# Tuning a minibinder against CutA

The target is CutA, a bacterial divalent-cation tolerance protein: MTDKIVILSTCATEEEAERLARVLLDARLAACINVIPRVRSFYRWKGAIESGDECLLLIKSSRGLFGELKAALEKVHSYEVPEVVALPVVEGAANYLEWMTTNLRGHEGES

The starting design was a 75-residue, three-helix minibinder: GGGESDEERRERQFQRFKRNIEAMMREALELRRIDPEAGERMVRNAIFHVKKFALMAGSEQAAELADEWRERYLS

Here is the predicted structure of the unmutated complex.
């Protein structure tokens, strides 16, 4: 029904998270970004499970912008190979979804 | 077109990553002098991110850096 998505992405520090958020918002590739300052991440490394801390970004955007958003993250992310995963929004409050539309690139009133 | 070769791109990506992660390690080492437990966690976390970059970018240089930092800072 809605074309909205939430994108999960990670980075190493809150400072980087804020920088990434500002770039995406300035470009209107995201309507809103939540930053979770500490998540514990677990990965397998050479046969063992390693763990560490990361910042998690919840990026509110739309399917039509995903390609540009991914490219922007790749360009400005400190690693240039960021974790980027999109989840579909199944439902949302109508006023909130409409607010997202007006704050994203490609809104009908935007030239 | 003068496109960047795959080898040149990998080297540029690694050098950009290395500059950023070296800054993080410097901060971690400074913190370790003041607050050993917090600093040790930050040192280990910097190494974690080197390992993550090595996996995501397929970087042997980063894998070597992770081993080097483990030996140097986690003795």
């Amino acid at each position: 029904m809605t074309d909205k998505i939430v994108i999960l992405s990670t980075c190493a520090t809150e400072e980087e998270a804020e920088r990434l958020a500002r770039v995406l918002l300035d470009a209107r590739l995201a309507a809103c970004i939540n930053v979770i300052p500490r998540v514990r991440s677990f990965y397998r490394w050479k046969g063992a499970i390693e763990s560490g801390d990361e910042c998690l970004l919840l990026i509110k955007s739309s399917r039509g912008l995903f390609g540009e958003l991914k490219a922007a993250l790749e360009k400005v992310h400190s690693y240039e190979v960021p974790e980027v995963v999109a989840l579909p929004v199944v439902e949302g409050a109508a006023n909130y979804l409409e607010w997202m539309t007006t704050n994203l690139r490609g809104h009908e009133g935007e030239s | 077109g003068g496109g960047e070769s795959d080898e040149e791109r990998r080297e540029r990506q690694f050098q950009r990553f290395k500059r950023n992660i070296e800054a993080m390690m410097r901060e971690a080492l400074e913190l370790r002098r003041i607050d050993p437990e917090a600093g040790e966690r930050m040192v280990r976390n910097a190494i974690f991110h080197v390992k993550k970059f090595a996996l995501m970018a397929g970087s042997e240089q980063a894998a070597e850096l992770a081993d080097e930092w483990r030996e140097r800072y986690l003795s």

The site on CutA combines an acidic stretch of strand (Glu50, Asp53, Glu54), the aromatic rings of Tyr43 and Trp45, and a loop bearing Ser78, Tyr79, Glu80 and Val81. The binder's second helix made most of the contacts, while its first reached the loop and its third met Trp45 and Lys46.

All structures and binding outcomes here were computed, not measured. Each variant was built on, and compared with, the best design so far, called the incumbent.

## 1. R16T+N45D+F53Y+L55H

For this variant, we'd expect binding to be far weaker than the starting design's. No reliable complex emerged. The binder's Arg16 had formed a salt bridge with target Glu80, which threonine cannot do, and its Asn45 had touched target Asp53, where aspartate risks repulsion. Phe53 and Leu55, which had rested on CutA's Tyr79 and Trp45, also became more polar. Any of these could have contributed.

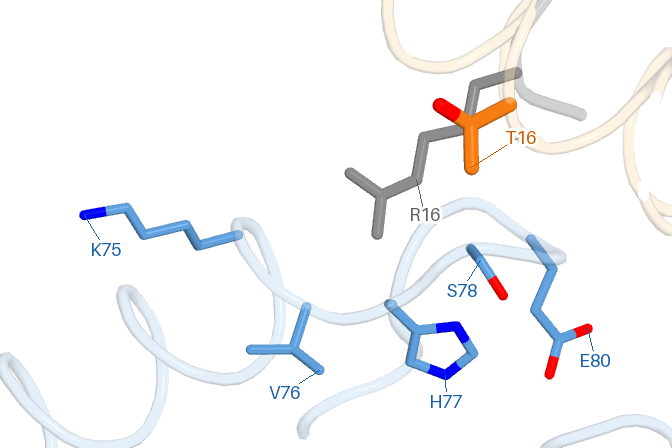
R16T near target His77 and Glu80, with the old side chain gray, the new one orange and target residues blue. Here and below, any dashes link polar atoms that lie close in one sampled model; the description keeps to bonds found in a majority of the models.

## 2. R16A+F48Y+K52A+M56L

With these mutations in place, predicted binding fell sharply, and the binder had no dependable placement. Its Lys52 had paired with target Glu54 and Glu83, and its Arg16 with Glu80, so the alanines removed two positive charges from an acidic site. That is a plausible cause, although the changes to the packing residues Phe48 and Met56 cannot be excluded.

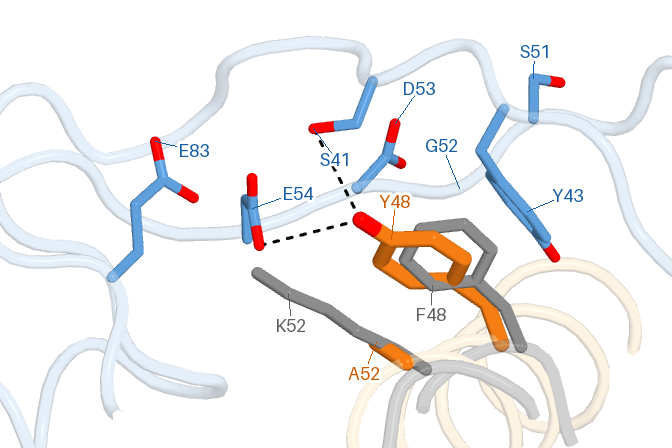
F48Y and K52A near target Tyr43, Glu54 and Glu83.

## 3. Q13I+K51R

Binding was modelled for this pair, and it helped. The binder's Gln13 had only grazed CutA, whereas isoleucine packed against target Glu80. Arg51 kept the lysine's salt bridge to target Glu50 and its contact with Trp45, and added packing on Glu50. Meanwhile, binder Arg10 took over the Glu80 salt bridge from Arg12 and Arg16. Closer packing at either mutated position may explain the gain, and both mutations entered the incumbent.

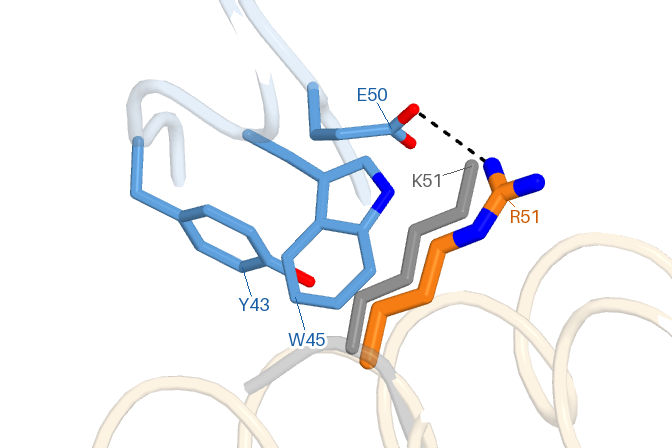
K51R beside target Tyr43, Trp45 and Glu50.

## 4. F17L+N45R

Carrying these mutations, the binder was predicted to bind much worse than the incumbent. In the first helix, Leu17 still touched target Tyr79 but lost Ser78. Arg45 exchanged the asparagine's hydrogen bond to the backbone of target Asp53 for bonds to the backbone at Ala12 and Pro37. Nearby, binder Phe48 lost its backbone hydrogen bond to target Tyr43, suggesting that the second helix sat differently.

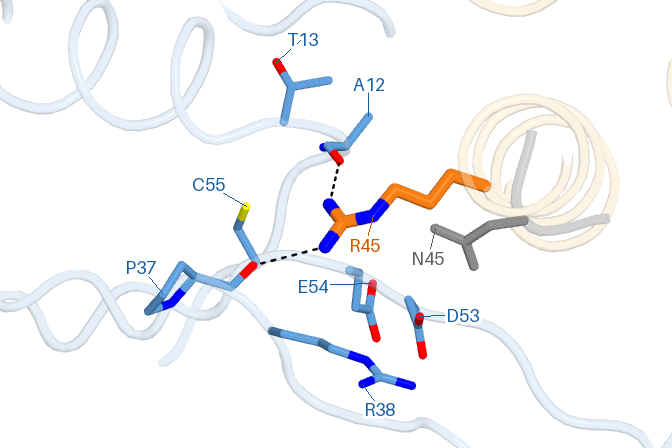
N45R with target Ala12, Pro37 and Asp53.

## 5. R10E+V43I

Introducing this pair brought a steep decline in computed binding. The binder's Arg10 had packed against target Glu80 and formed a salt bridge with it, while glutamate made no lasting contact. Binder Phe53 lost touch with Glu80 too. Position 43 stayed off the interface, so the charge reversal is the likelier culprit, though it was not tested alone.

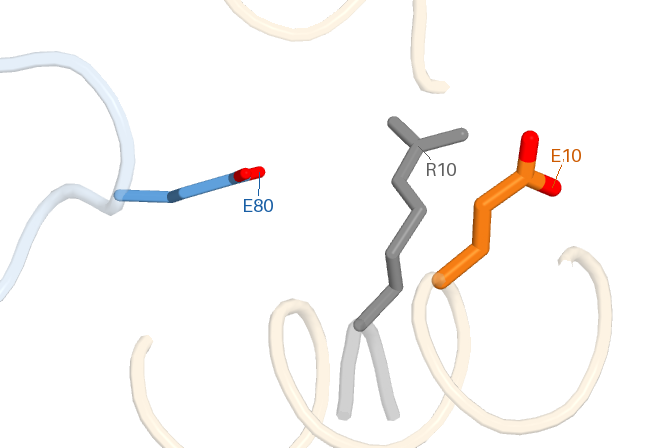
R10E near target Glu80.

## 6. D6E+M24L

Predicted binding after these mutations was far worse than the incumbent's, with no trustworthy docked structure. The binder's Asp6 had made no stable contact, and its Met24 had only brushed target Thr13. The contacts don't explain such a loss from two conservative changes.

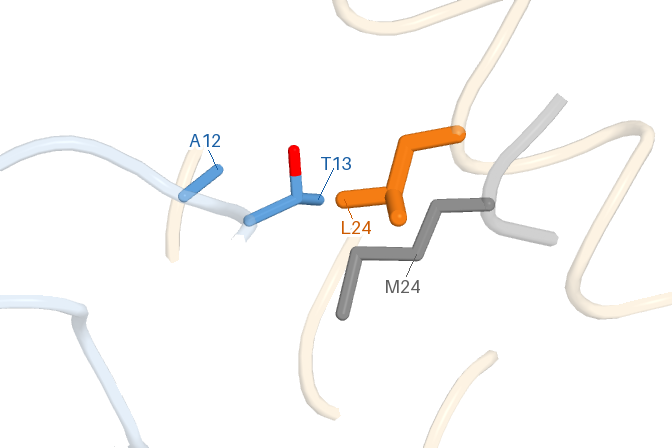
M24L near target Ala12 and Thr13.

## 7. M24L+E30A+S75Q

For this combination, we'd expect much weaker binding than the incumbent's. The binder's Leu24 packed on target Thr13, which methionine had hardly reached, and positions 30 and 75 stayed clear of CutA. Nothing in these contacts accounts for the drop.

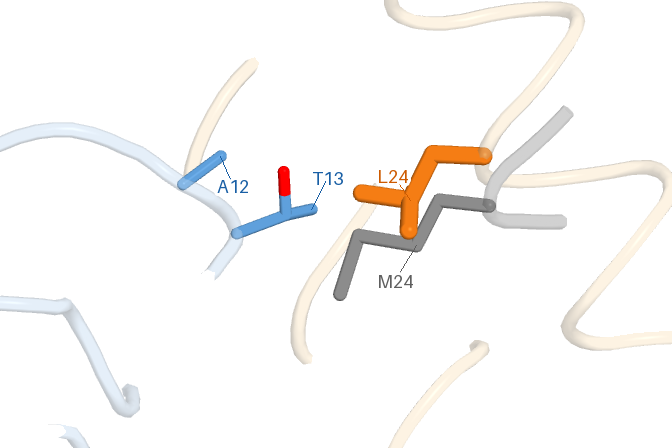
M24L beside target Ala12 and Thr13.

## 8. R10W+I13V+L55V

With this trio in place, modelled binding fell a long way. The binder's Trp10 packed on target Glu80 and Val81 but could not replace the arginine's salt bridge. Val13 still touched Glu80, while the shorter Val55 kept target Trp45 and lost Tyr43. The added bulk at position 10 apparently did not make up for a lost charge pair and thinner aromatic contact.

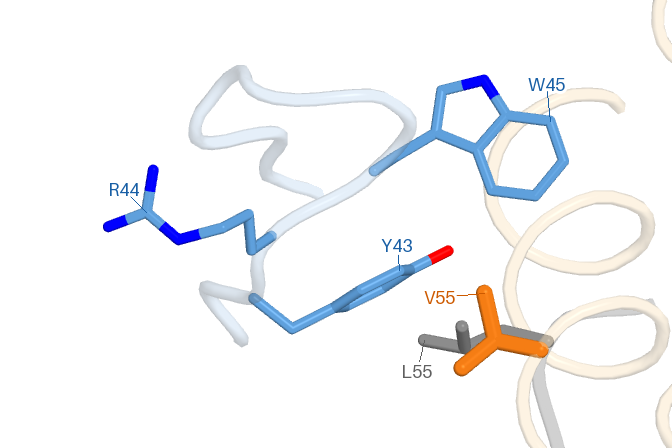
L55V beside target Tyr43 and Trp45.

## 9. E11R+F48R+K52R

Binding was computed for these three arginines, which hurt it badly and left no credible complex. The binder's Glu11 had been off the interface, but its Phe48 had spread across target Ser41, Tyr43, Ser51, Gly52 and Glu54, and its Lys52 had bridged Glu54 and Glu83. Even at an acidic site, positive charge seems no substitute for side chains of suitable shape.

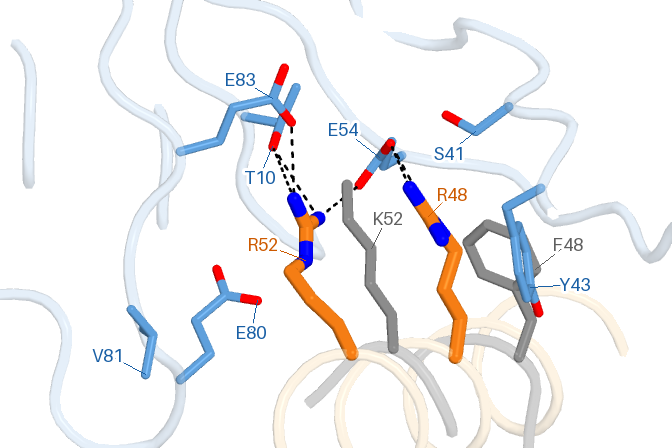
F48R and K52R near target Tyr43, Glu54 and Glu83.

## 10. E27S+E40R+V50G

Carrying this set, the binder was predicted to bind better than the incumbent. None of the three positions held a steady contact before or after. Elsewhere, binder Arg12 replaced Arg10 as a partner for target Glu80, and Arg16 gained contacts with Tyr79 and the Glu74 backbone as Phe17 left the loop. Removing two negative charges may suit this acidic surface, or the helices may have settled differently. All three mutations were kept.

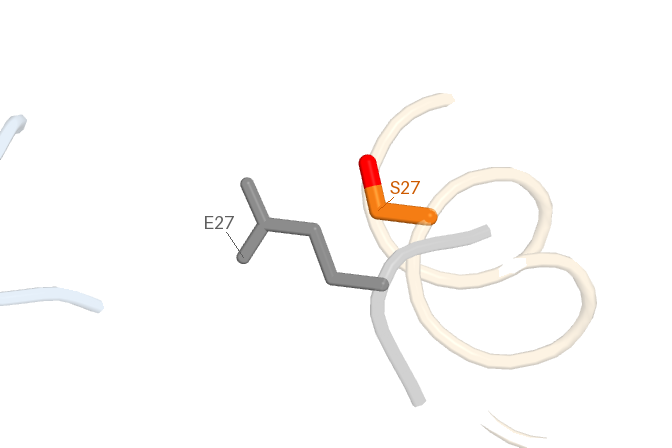
E27S, with no target residue close enough to be drawn.

## 11. F53L+L55F+A63G+D67G

Introducing these four produced a large decline in predicted binding, and the binder's position became uncertain. Its Phe53 had packed on target Tyr79 and Glu80, and its Leu55 on Tyr43. Ala63 and Asp67 had both met target Trp45, with Asp67 also pairing with Lys46. Glycines remove those side chains and tend to loosen helices, so the third helix may have lost its hold.

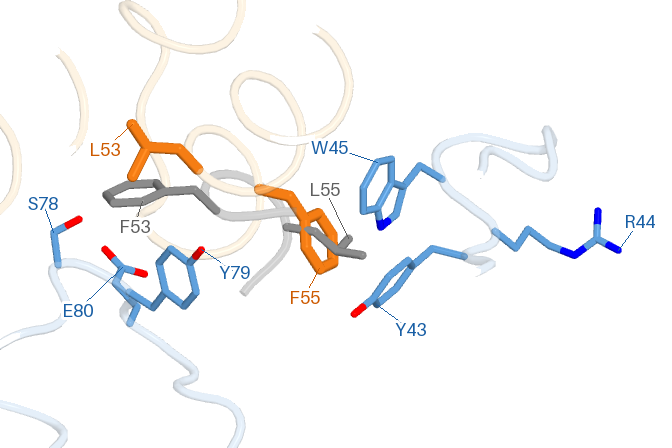
F53L and L55F near target Tyr43, Trp45 and Tyr79.

## 12. F48M+A57K

After this pair, computed binding was much worse than the incumbent's. The binder's Met48 gained target Asp53 but lost Glu50, Ser51 and the backbone hydrogen bond to Tyr43. Lys57 touched target Val81 instead of Glu80 and formed no salt bridge. Binder Arg41 also came close to target Arg38, a like charge. A flexible chain at position 48 may seat the helix less well than a flat ring.

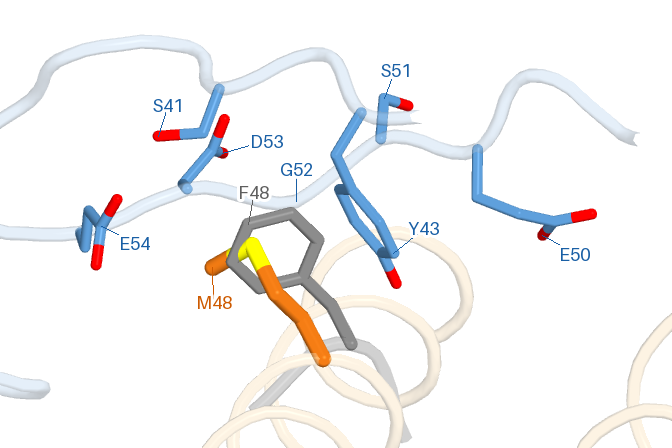
F48M against target Tyr43 and the Glu50 to Glu54 stretch.

## 13. R51I+K52L

For this variant, we'd expect far weaker binding than the incumbent's. No convincing complex was found. Between them, the binder's Arg51 and Lys52 had paired with target Glu50, Glu54 and Glu83 while packing on Tyr43, Trp45 and Tyr79. Hydrophobic replacements could supply some packing, but would probably leave those carboxylates without partners.

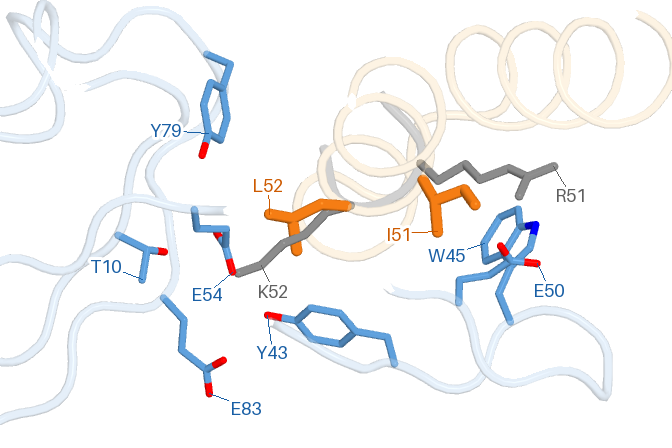
R51I and K52L near target Tyr43, Glu50, Glu54 and Glu83.

## 14. F48Y+L55I

With these two in place, predicted binding fell, though not drastically. The binder's Tyr48 gained a hydrogen bond to target Glu54 but lost Ser41, Glu50 and the backbone bond to Tyr43. Ile55 added contact with target Trp45, yet binder Arg51 and Lys52 both came away from Tyr43. The weakened grip on that ring may have outweighed the gains.

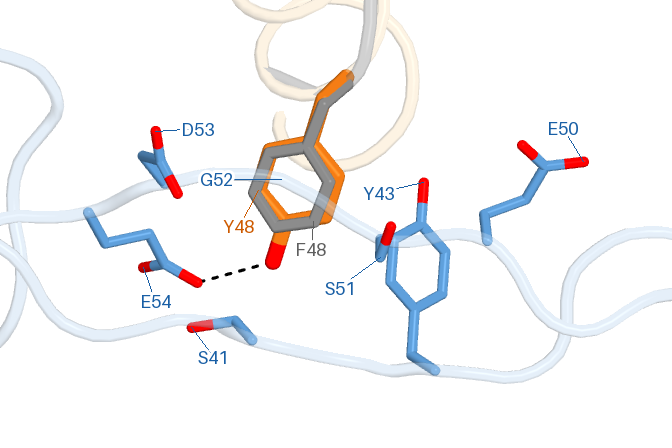
F48Y near target Ser41, Tyr43 and Glu54.

## 15. I13T+N20K+F48K+A54E

Binding was modelled for this set, which hurt it severely and gave no reliable placement. The binder's Ile13 had packed on target Glu80, Asn20 had hydrogen-bonded to the Ser78 backbone, and Ala54 had touched Trp45. Lysine also replaced the broadly packed Phe48 ring. That loss fits the other results at position 48, but all four mutations altered contacts.

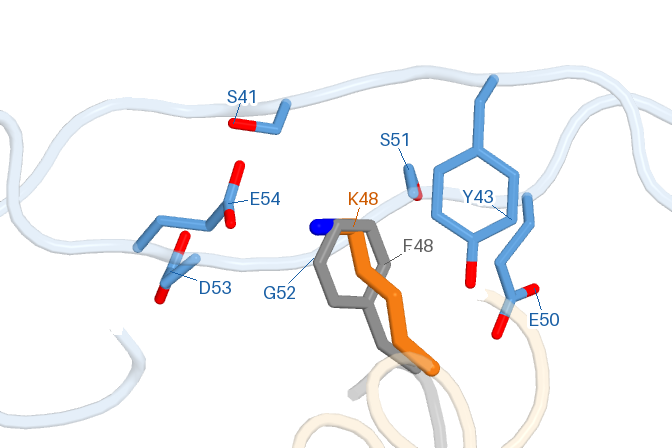
F48K, laid onto the earlier design's pose, near target Tyr43 and Glu54.

## 16. A23P+M24L+M42A+S59N

Carrying these four, the binder was predicted to bind better than the incumbent, and it took over that role. Its Leu24 packed on target Ala12 as methionine had, the other three positions made no steady contact, and binder Ala54 lost target Trp45. The contacts don't explain the gain, and proline usually disfavors a helix. M24L had also appeared in two much weaker variants, so its effect may depend on the rest of the sequence.

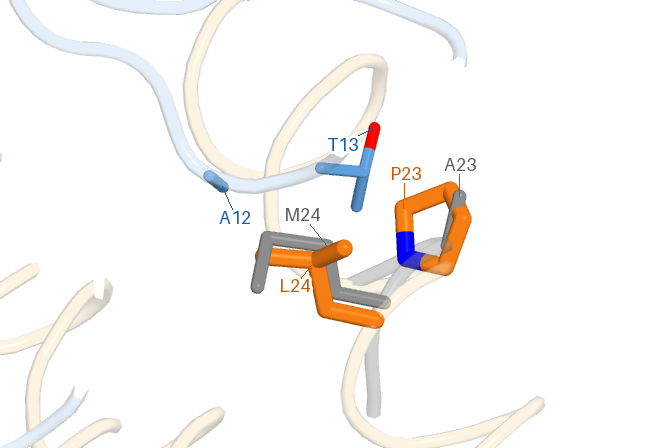
A23P and M24L near target Ala12 and Thr13.

## The resulting design

The best design overall combined the mutations of variants 3, 10 and 16: GGGESDEERRERIFQRFKRNIEPLMRSALELRRIDPEAGRRAVRNAIFHGRKFALMAGNEQAAELADEWRERYLS

Its complex was predicted with confidence, and its computed binding was far better than the starting design's.

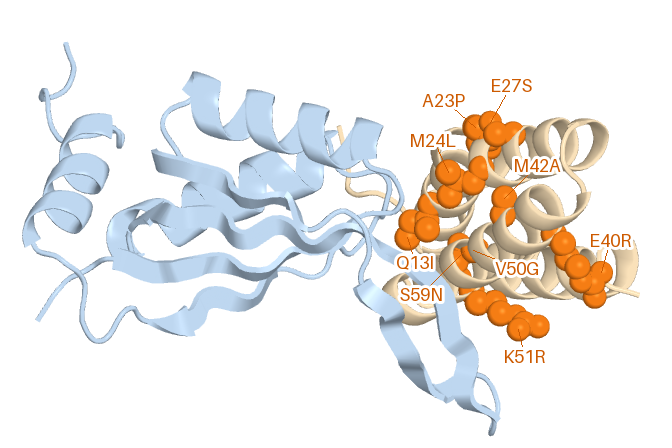
The final complex, with CutA pale blue, the binder pale orange and side chains that differ from the start as orange spheres.

## What CutA wants from a binder

Because mutations always came in groups, preferences at single positions remain inferences. The predictions favor a second helix with phenylalanine at 48 lying across CutA's strands, arginine at 51 meeting target Glu50 and Trp45, and lysine at 52 bridging target Glu54 and Glu83. Binder Asn45 and His49 supply hydrogen bonds to the target's Asp53 backbone, while Phe53 and Leu55 provide hydrophobic cover for its aromatic rings.

On the first helix, they favor arginines at 12 and 16 and isoleucine at 13 around target Glu80, with Asn20 bonding to the Ser78 backbone. On the third, Ala63 and Asp67 flank target Trp45, and Asp67 pairs with Lys46. Less negative charge away from the interface may also help.

The predictions argue against replacing the binder's Phe48 or Lys52, stripping positive charge from beside CutA's glutamates, placing acids near its Asp53 or Glu80, or loosening the packing around its Tyr43 and Trp45.